User: What stands out on this target, an acyl carrier protein from Streptomyces sioyaensis, is a tyrosine set among many acidic residues. I have an antibody Fv modelled against that site, and I want to know which changes improve it. Here are the sequences.
Target: MKRDEALDMVKESLAEIVPDADFTALGPDDTFRDALEIDSLDFLSFIEILGRRTGFRIEDEDAPYLTTLADSADFLVARTAVTRRTDDPVLESADRLARHPEDADPGRAEPGPRTA
Starting antibody, VH then VL: VH: DVQLQESGPSLVKPSQTLSLTCSVTGDSITKQDWSWIRKFPGNRLEYMGFVDAGGGTAYNPSLKSRISITRDTSKNQYYLDLNSVTTEDTATYYCANGNGRYWGQGTLVTVSA VL: DIVLTQSPATLSVTPGNSVSLSCRASQSVRIGLHWYQQKSHESPRLLIKYAVVLDSGIPSRFSGSGSGTDFTLSINSVETEDFGMYFCQQRFRIIPTFGGGTKLEIK

Advisor: The tyrosine is Tyr65, and Asp29, Asp30, Glu59, Glu61, Asp62, Asp71 and Asp74 supply much of the negative charge. I'll mark heavy-chain residues H: and light-chain residues L:, numbered sequentially along each chain; residues without a prefix are the target's. Every structure and every binding outcome here is computed, and nothing has been measured.

User: Start in CDR-H1. H:Lys31 packs against Asp30, and its backbone hydrogen-bonds with Thr31. I need a binder at least as good as the baseline. Does H:K31V clear that bar?

Advisor: No, it is predicted to fall short, so the baseline stays. The model gives no reliable placement for H:Val31, so there are no new contacts to read. A likely reason is that valine is uncharged and gives up lysine's attraction to Asp30.

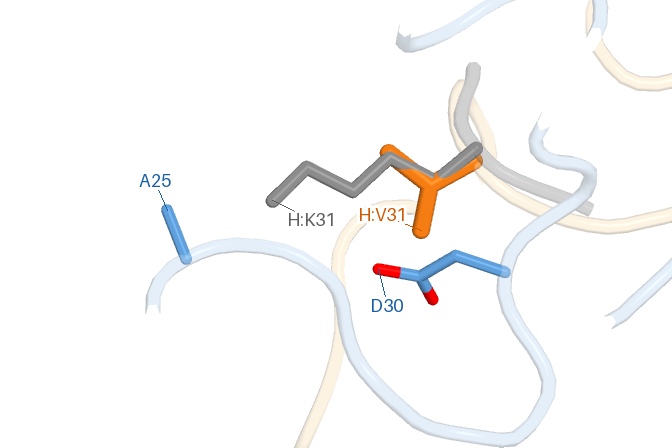
H:K31V in close-up near the target's Ala25 and Asp30, with the old side chain gray, the new one orange and target residues blue. Each close-up shows one of several predicted models, with close polar atoms joined by dashes; the text follows the consensus of the predictions, so the two can differ.

User: Next is CDR-L2, where L:Val52 packs on Ala78. Suppose L:V52I were present. Would this become a poorer binder?

Advisor: Yes, a poorer one by prediction, and the baseline is unchanged. Again the model settles on no dependable pose. Isoleucine is as greasy as valine but larger, so the extra bulk may be what fits badly beside Ala78.

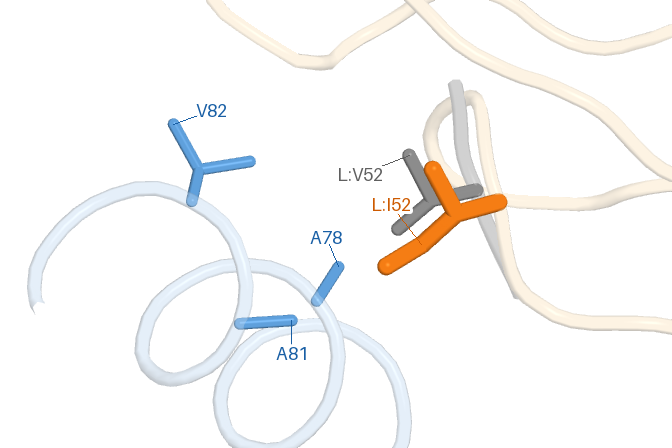
L:V52I in close-up, with the target's Ala78, Ala81 and Val82.

User: Staying in CDR-L2, L:Tyr50 packs on Tyr65, Asp71 and Asp74. Where does L:Y50R land relative to the baseline?

Advisor: Far below it, the model predicts, so tyrosine stays. No trustworthy pose comes with the arginine. Positive charge might seem welcome beside two aspartates, but the loss of the aromatic ring that rests on Tyr65 probably costs more.

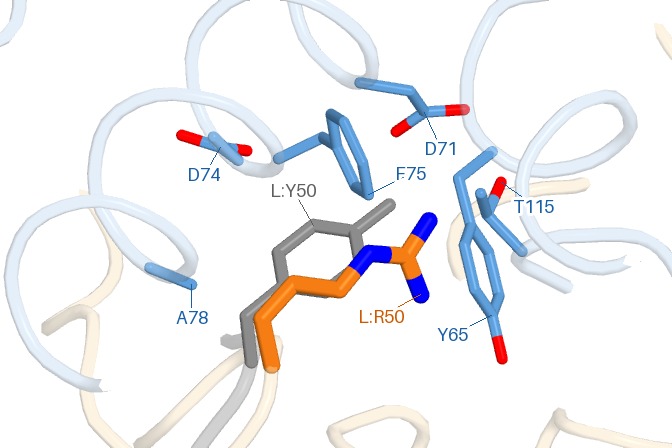
L:Y50R in close-up, with the target's Tyr65, Asp71, Asp74, Phe75, Ala78 and Thr115.

User: Now CDR-H3. H:Gly100 makes no steady contact with the target. Would H:G100L be preferred over the baseline?

Advisor: Yes, it is predicted to bind far better, and it becomes the new baseline. H:Leu100 makes no steady contact either, but the pose shifts. L:Arg30 now packs on Glu59 and Glu61, and L:Phe92 on Tyr65, while H:Arg101 loses its salt bridge with Asp29. The gain may come indirectly, through the new pose; the contacts don't settle it.

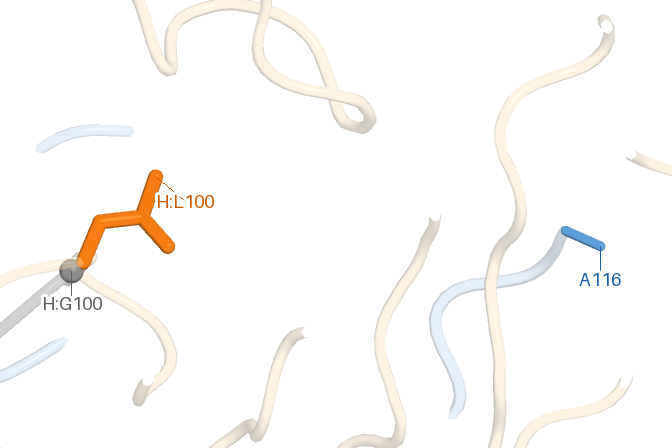
H:G100L in close-up, with the target's Ala116.

User: From that baseline, take two changes together: H:A53P in CDR-H2 and L:V29I in CDR-L1. H:Ala53 only grazes Thr31 and Asp34, and L:Val29 hydrogen-bonds to Tyr65 through its backbone. Would the pair bind less well?

Advisor: Yes, less well, according to the model, so neither is kept. H:Pro53 packs on Asp34 and L:Ile29 keeps the backbone bond, but the pose moves. L:Arg30 leaves Glu61 and comes near the like-charged Arg79, and L:Tyr50 trades its hydrogen bond with Asp71 for one to the backbone of Tyr65. That weaker charge pairing could explain the drop, though this step can't say which change is responsible.

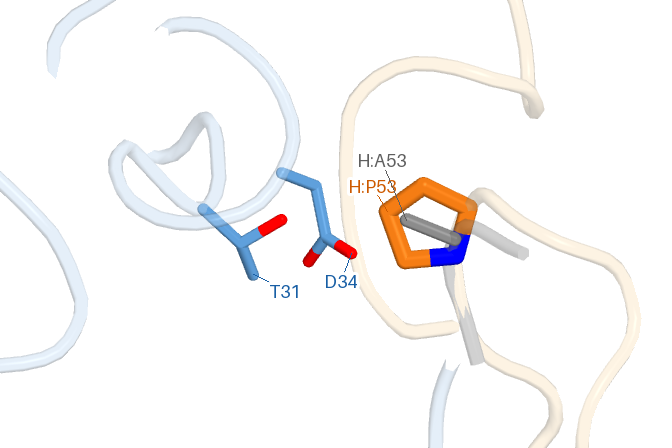
H:A53P in close-up, with the target's Thr31 and Asp34.

User: H:Phe50, also in CDR-H2, has no steady contact. Could you give me your verdict on H:F50D: a help, a hindrance, or neither?

Advisor: Neither, really; predicted binding is about the same and the baseline stands. The pose shifts, and H:Asp50 comes only fleetingly near Arg114. Opposite charges should attract, but so slight a contact probably adds little.

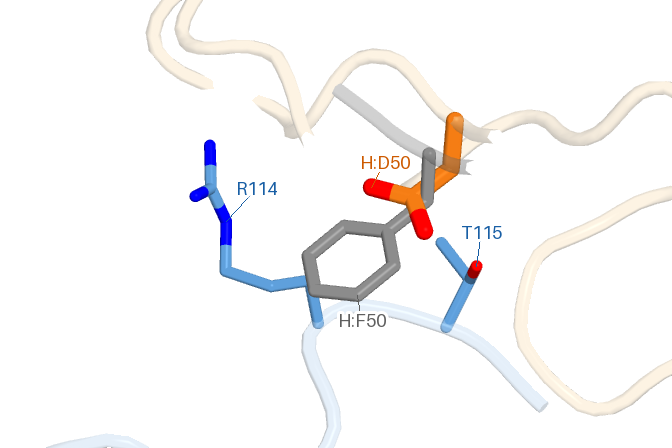
H:F50D in close-up, with the target's Arg114 and Thr115.

User: Another pair: H:G56A in CDR-H2, where the glycine has no steady contact, and L:Y50N. In this baseline L:Tyr50 packs on Tyr65, Asp71, Asp74 and Phe75 and hydrogen-bonds to Asp71. Does the pair at least match the baseline?

Advisor: No, it is predicted to fall far short, and it is dropped. H:Ala56 still has no steady contact, and L:Asn50 only brushes the surface its predecessor packed on. In the shifted pose H:Asn99 gains a hydrogen bond to Asp71, but L:Arg91 loses its salt bridge there and L:Arg30 its packing on Glu59. Asparagine's small, non-aromatic side chain is a plausible cause, but the two changes aren't separated.

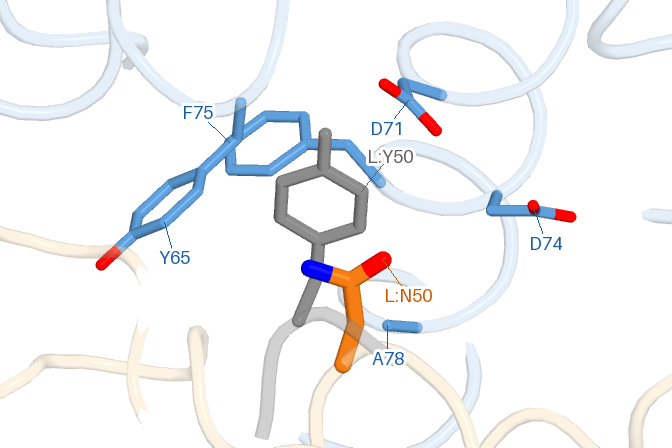
L:Y50N in close-up, with the target's Tyr65, Asp71, Asp74, Phe75 and Ala78.

User: H:Tyr59, further along the heavy chain near CDR-H2, has no steady contact. Suppose H:Y59R were present. Would the binder become poorer?

Advisor: No, about as good as before, by prediction, so the baseline is kept. The pose shifts, yet H:Arg59 finds no steady partner. A charge that reaches no acidic residue would be expected to matter little.

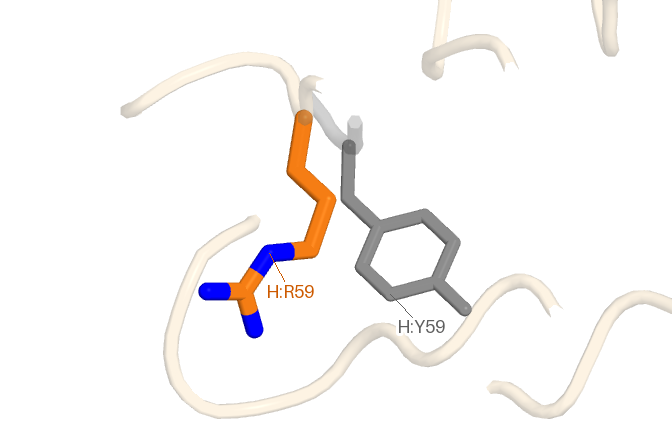
H:Y59R in close-up, with no target residue near enough to be drawn.

User: Two more together: H:A58Y in CDR-H2, where the alanine has no steady contact, and L:F92L in CDR-L3, where the phenylalanine packs on Glu61 and Tyr65. Where does the pair land?

Advisor: Above the baseline, the model predicts, and both changes are carried forward. H:Tyr58 makes no steady contact, and L:Leu92 keeps Tyr65 but not Glu61. Leucine is still greasy enough to suit the tyrosine, but the contacts don't explain the improvement, and the step can't divide credit between the two.

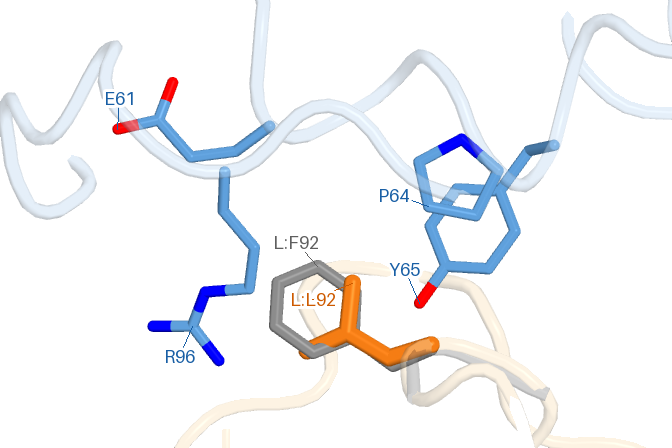
L:F92L in close-up, the old binder laid onto the new pose, with the target's Glu61, Pro64, Tyr65 and Arg96.

User: Back to H:Lys31, which still packs on Asp30 and bonds to Thr31 through its backbone. Would H:K31I be preferred for engaging the target?

Advisor: No, the baseline is predicted to bind far better, and lysine stays. H:Ile31 shows the same packing and the same backbone bonds, so those contacts can't account for the loss. What has gone is the positive charge facing Asp30, the likeliest reason.

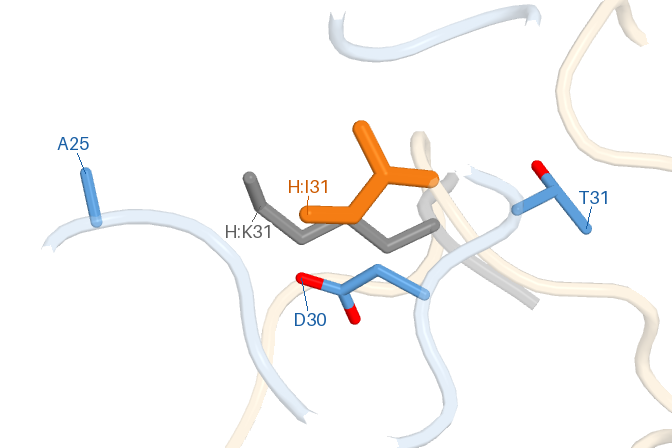
H:K31I in close-up, with the target's Ala25, Asp30 and Thr31.

User: H:Asp27, also in CDR-H1, sits uncomfortably close to Asp30, negative against negative. Would H:D27E bind less well?

Advisor: No, about as well, the model expects, so the baseline stands. The pose shifts, but H:Glu27 is still a negative charge near Asp30. Swapping one acid for another probably leaves that repulsion much as it was.

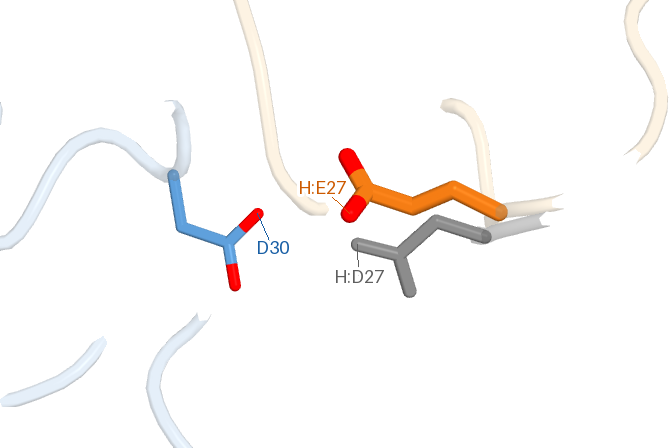
H:D27E in close-up, with the target's Asp30.

User: Your verdict on another pair, H:G55L in CDR-H2 with L:V52I? The glycine has no steady contact, and L:Val52 packs on Ala78.

Advisor: A hindrance, in the model's view, and neither is kept. H:Leu55 packs on Ala109, L:Ile52 stays on Ala78, and in the shifted pose the H:Lys31 side chain gains a salt bridge with Asp30 and a hydrogen bond to the backbone of Ala25. Those gains don't rescue the design. Isoleucine's extra bulk may again be at fault, though the leucine could share the blame.

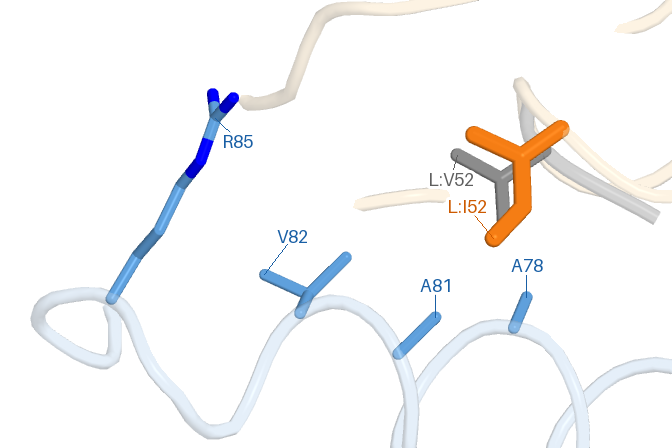
L:V52I in close-up, with the target's Ala78, Ala81, Val82 and Arg85.

User: What about a different replacement for H:Lys31, with its packing on Asp30 and backbone bonds to Thr31? Does H:K31R clear the bar?

Advisor: Yes, it is predicted to match the baseline, though without a gain it isn't carried forward. H:Arg31 packs on Asp30 and forms a salt bridge with it, its side chain hydrogen-bonds to the backbone of Ala25, and backbone bonding with Thr31 persists. Keeping the positive charge probably keeps the binding.

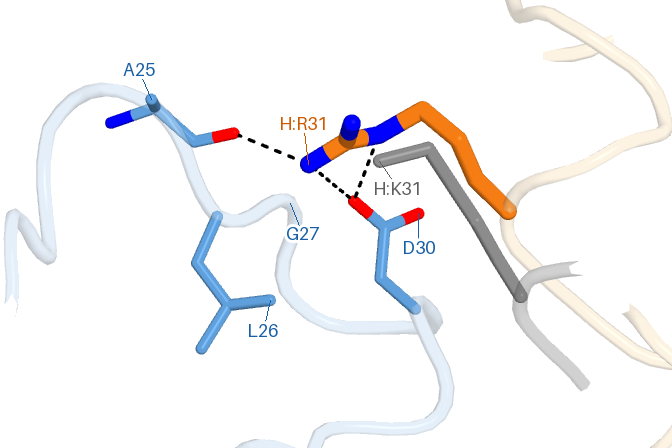
H:K31R in close-up, with the target's Ala25, Leu26, Gly27 and Asp30.

User: In CDR-L1, L:Val29 holds Tyr65 through a backbone hydrogen bond. Suppose L:V29Y were present. A poorer binder?

Advisor: Yes, a far poorer one by prediction, so valine stays. L:Tyr29 has no steady contact, and the backbone bond is lost. As the pose shifts, L:Arg30 leaves Glu61 and nears Arg79, and L:Tyr50 lets go of Asp71 while packing on Ala78. The large ring is probably too big for valine's place.

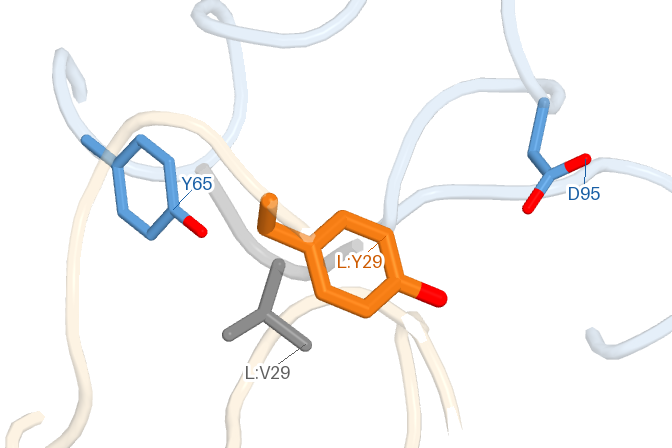
L:V29Y in close-up, with the target's Tyr65 and Asp95.

User: One more pair in CDR-H1: H:K31R with H:D33S. H:Lys31 has the contacts you've described, and H:Asp33 merely skims Thr31. Where does it land?

Advisor: On par with the baseline, as predicted, so it isn't adopted. H:Arg31 contacts Asp30, Ala25 and Thr31 as it does alone. H:Ser33 hydrogen-bonds through its side chain to the backbone of Thr115 and packs on Ala116; H:Phe50 joins it on both residues, and H:Tyr58 packs on Arg114. Why so many added contacts bring no predicted gain is unclear from the contacts themselves.

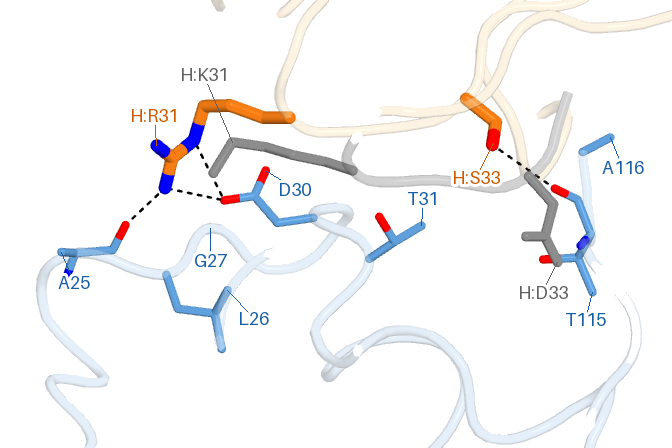
H:K31R and H:D33S in close-up, with the target's Ala25, Leu26, Gly27, Asp30, Thr31, Thr115 and Ala116.

User: That was the last step. Which design stands as the best?

Advisor: The one carrying H:G100L, H:A58Y and L:F92L, predicted to bind far better than the starting antibody.
Final antibody, VH then VL: VH: DVQLQESGPSLVKPSQTLSLTCSVTGDSITKQDWSWIRKFPGNRLEYMGFVDAGGGTYYNPSLKSRISITRDTSKNQYYLDLNSVTTEDTATYYCANGNLRYWGQGTLVTVSA VL: DIVLTQSPATLSVTPGNSVSLSCRASQSVRIGLHWYQQKSHESPRLLIKYAVVLDSGIPSRFSGSGSGTDFTLSINSVETEDFGMYFCQQRLRIIPTFGGGTKLEIK

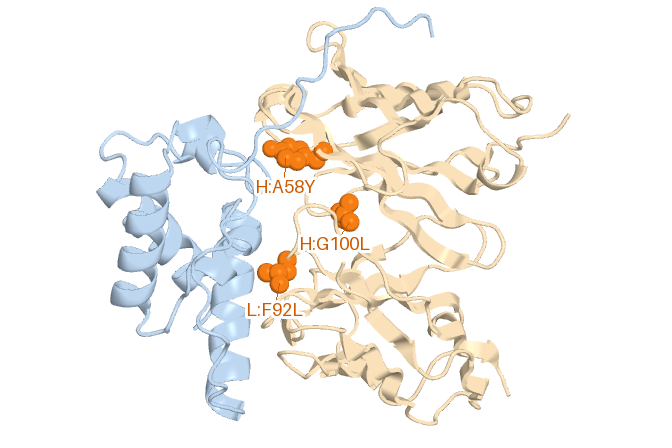
The whole final complex, target pale blue and binder pale orange, with the side chains that differ from the start as orange spheres.

User: So what does this target want from a binder?

Advisor: The predictions favor positive charge against its acidic surface. At H:31, lysine and arginine hold up while valine and isoleucine lose, so keep a basic residue facing Asp30. L:Arg30, L:Lys49 and L:Arg91 pair with Asp62, Asp74 and Asp71 in the final model; they were never varied, so their importance is inferred from contacts alone.

Around Tyr65, the predictions favor an aromatic residue at L:50: arginine loses badly there, as does asparagine, though that came with a second change. Keep L:29 small, since tyrosine does great harm; isoleucine was tried only in a losing pair. Keep valine at L:52, because isoleucine loses alone and again in company. Leucine at L:92 is acceptable, at least alongside H:Tyr58.

Leucine at H:100 brings a large predicted gain without touching the target steadily, so a residue off the interface can still matter. Avoid stripping charge from H:31, the ring from L:50, or adding bulk at L:29 and L:52. And don't simply count contacts: some changes add several and gain nothing.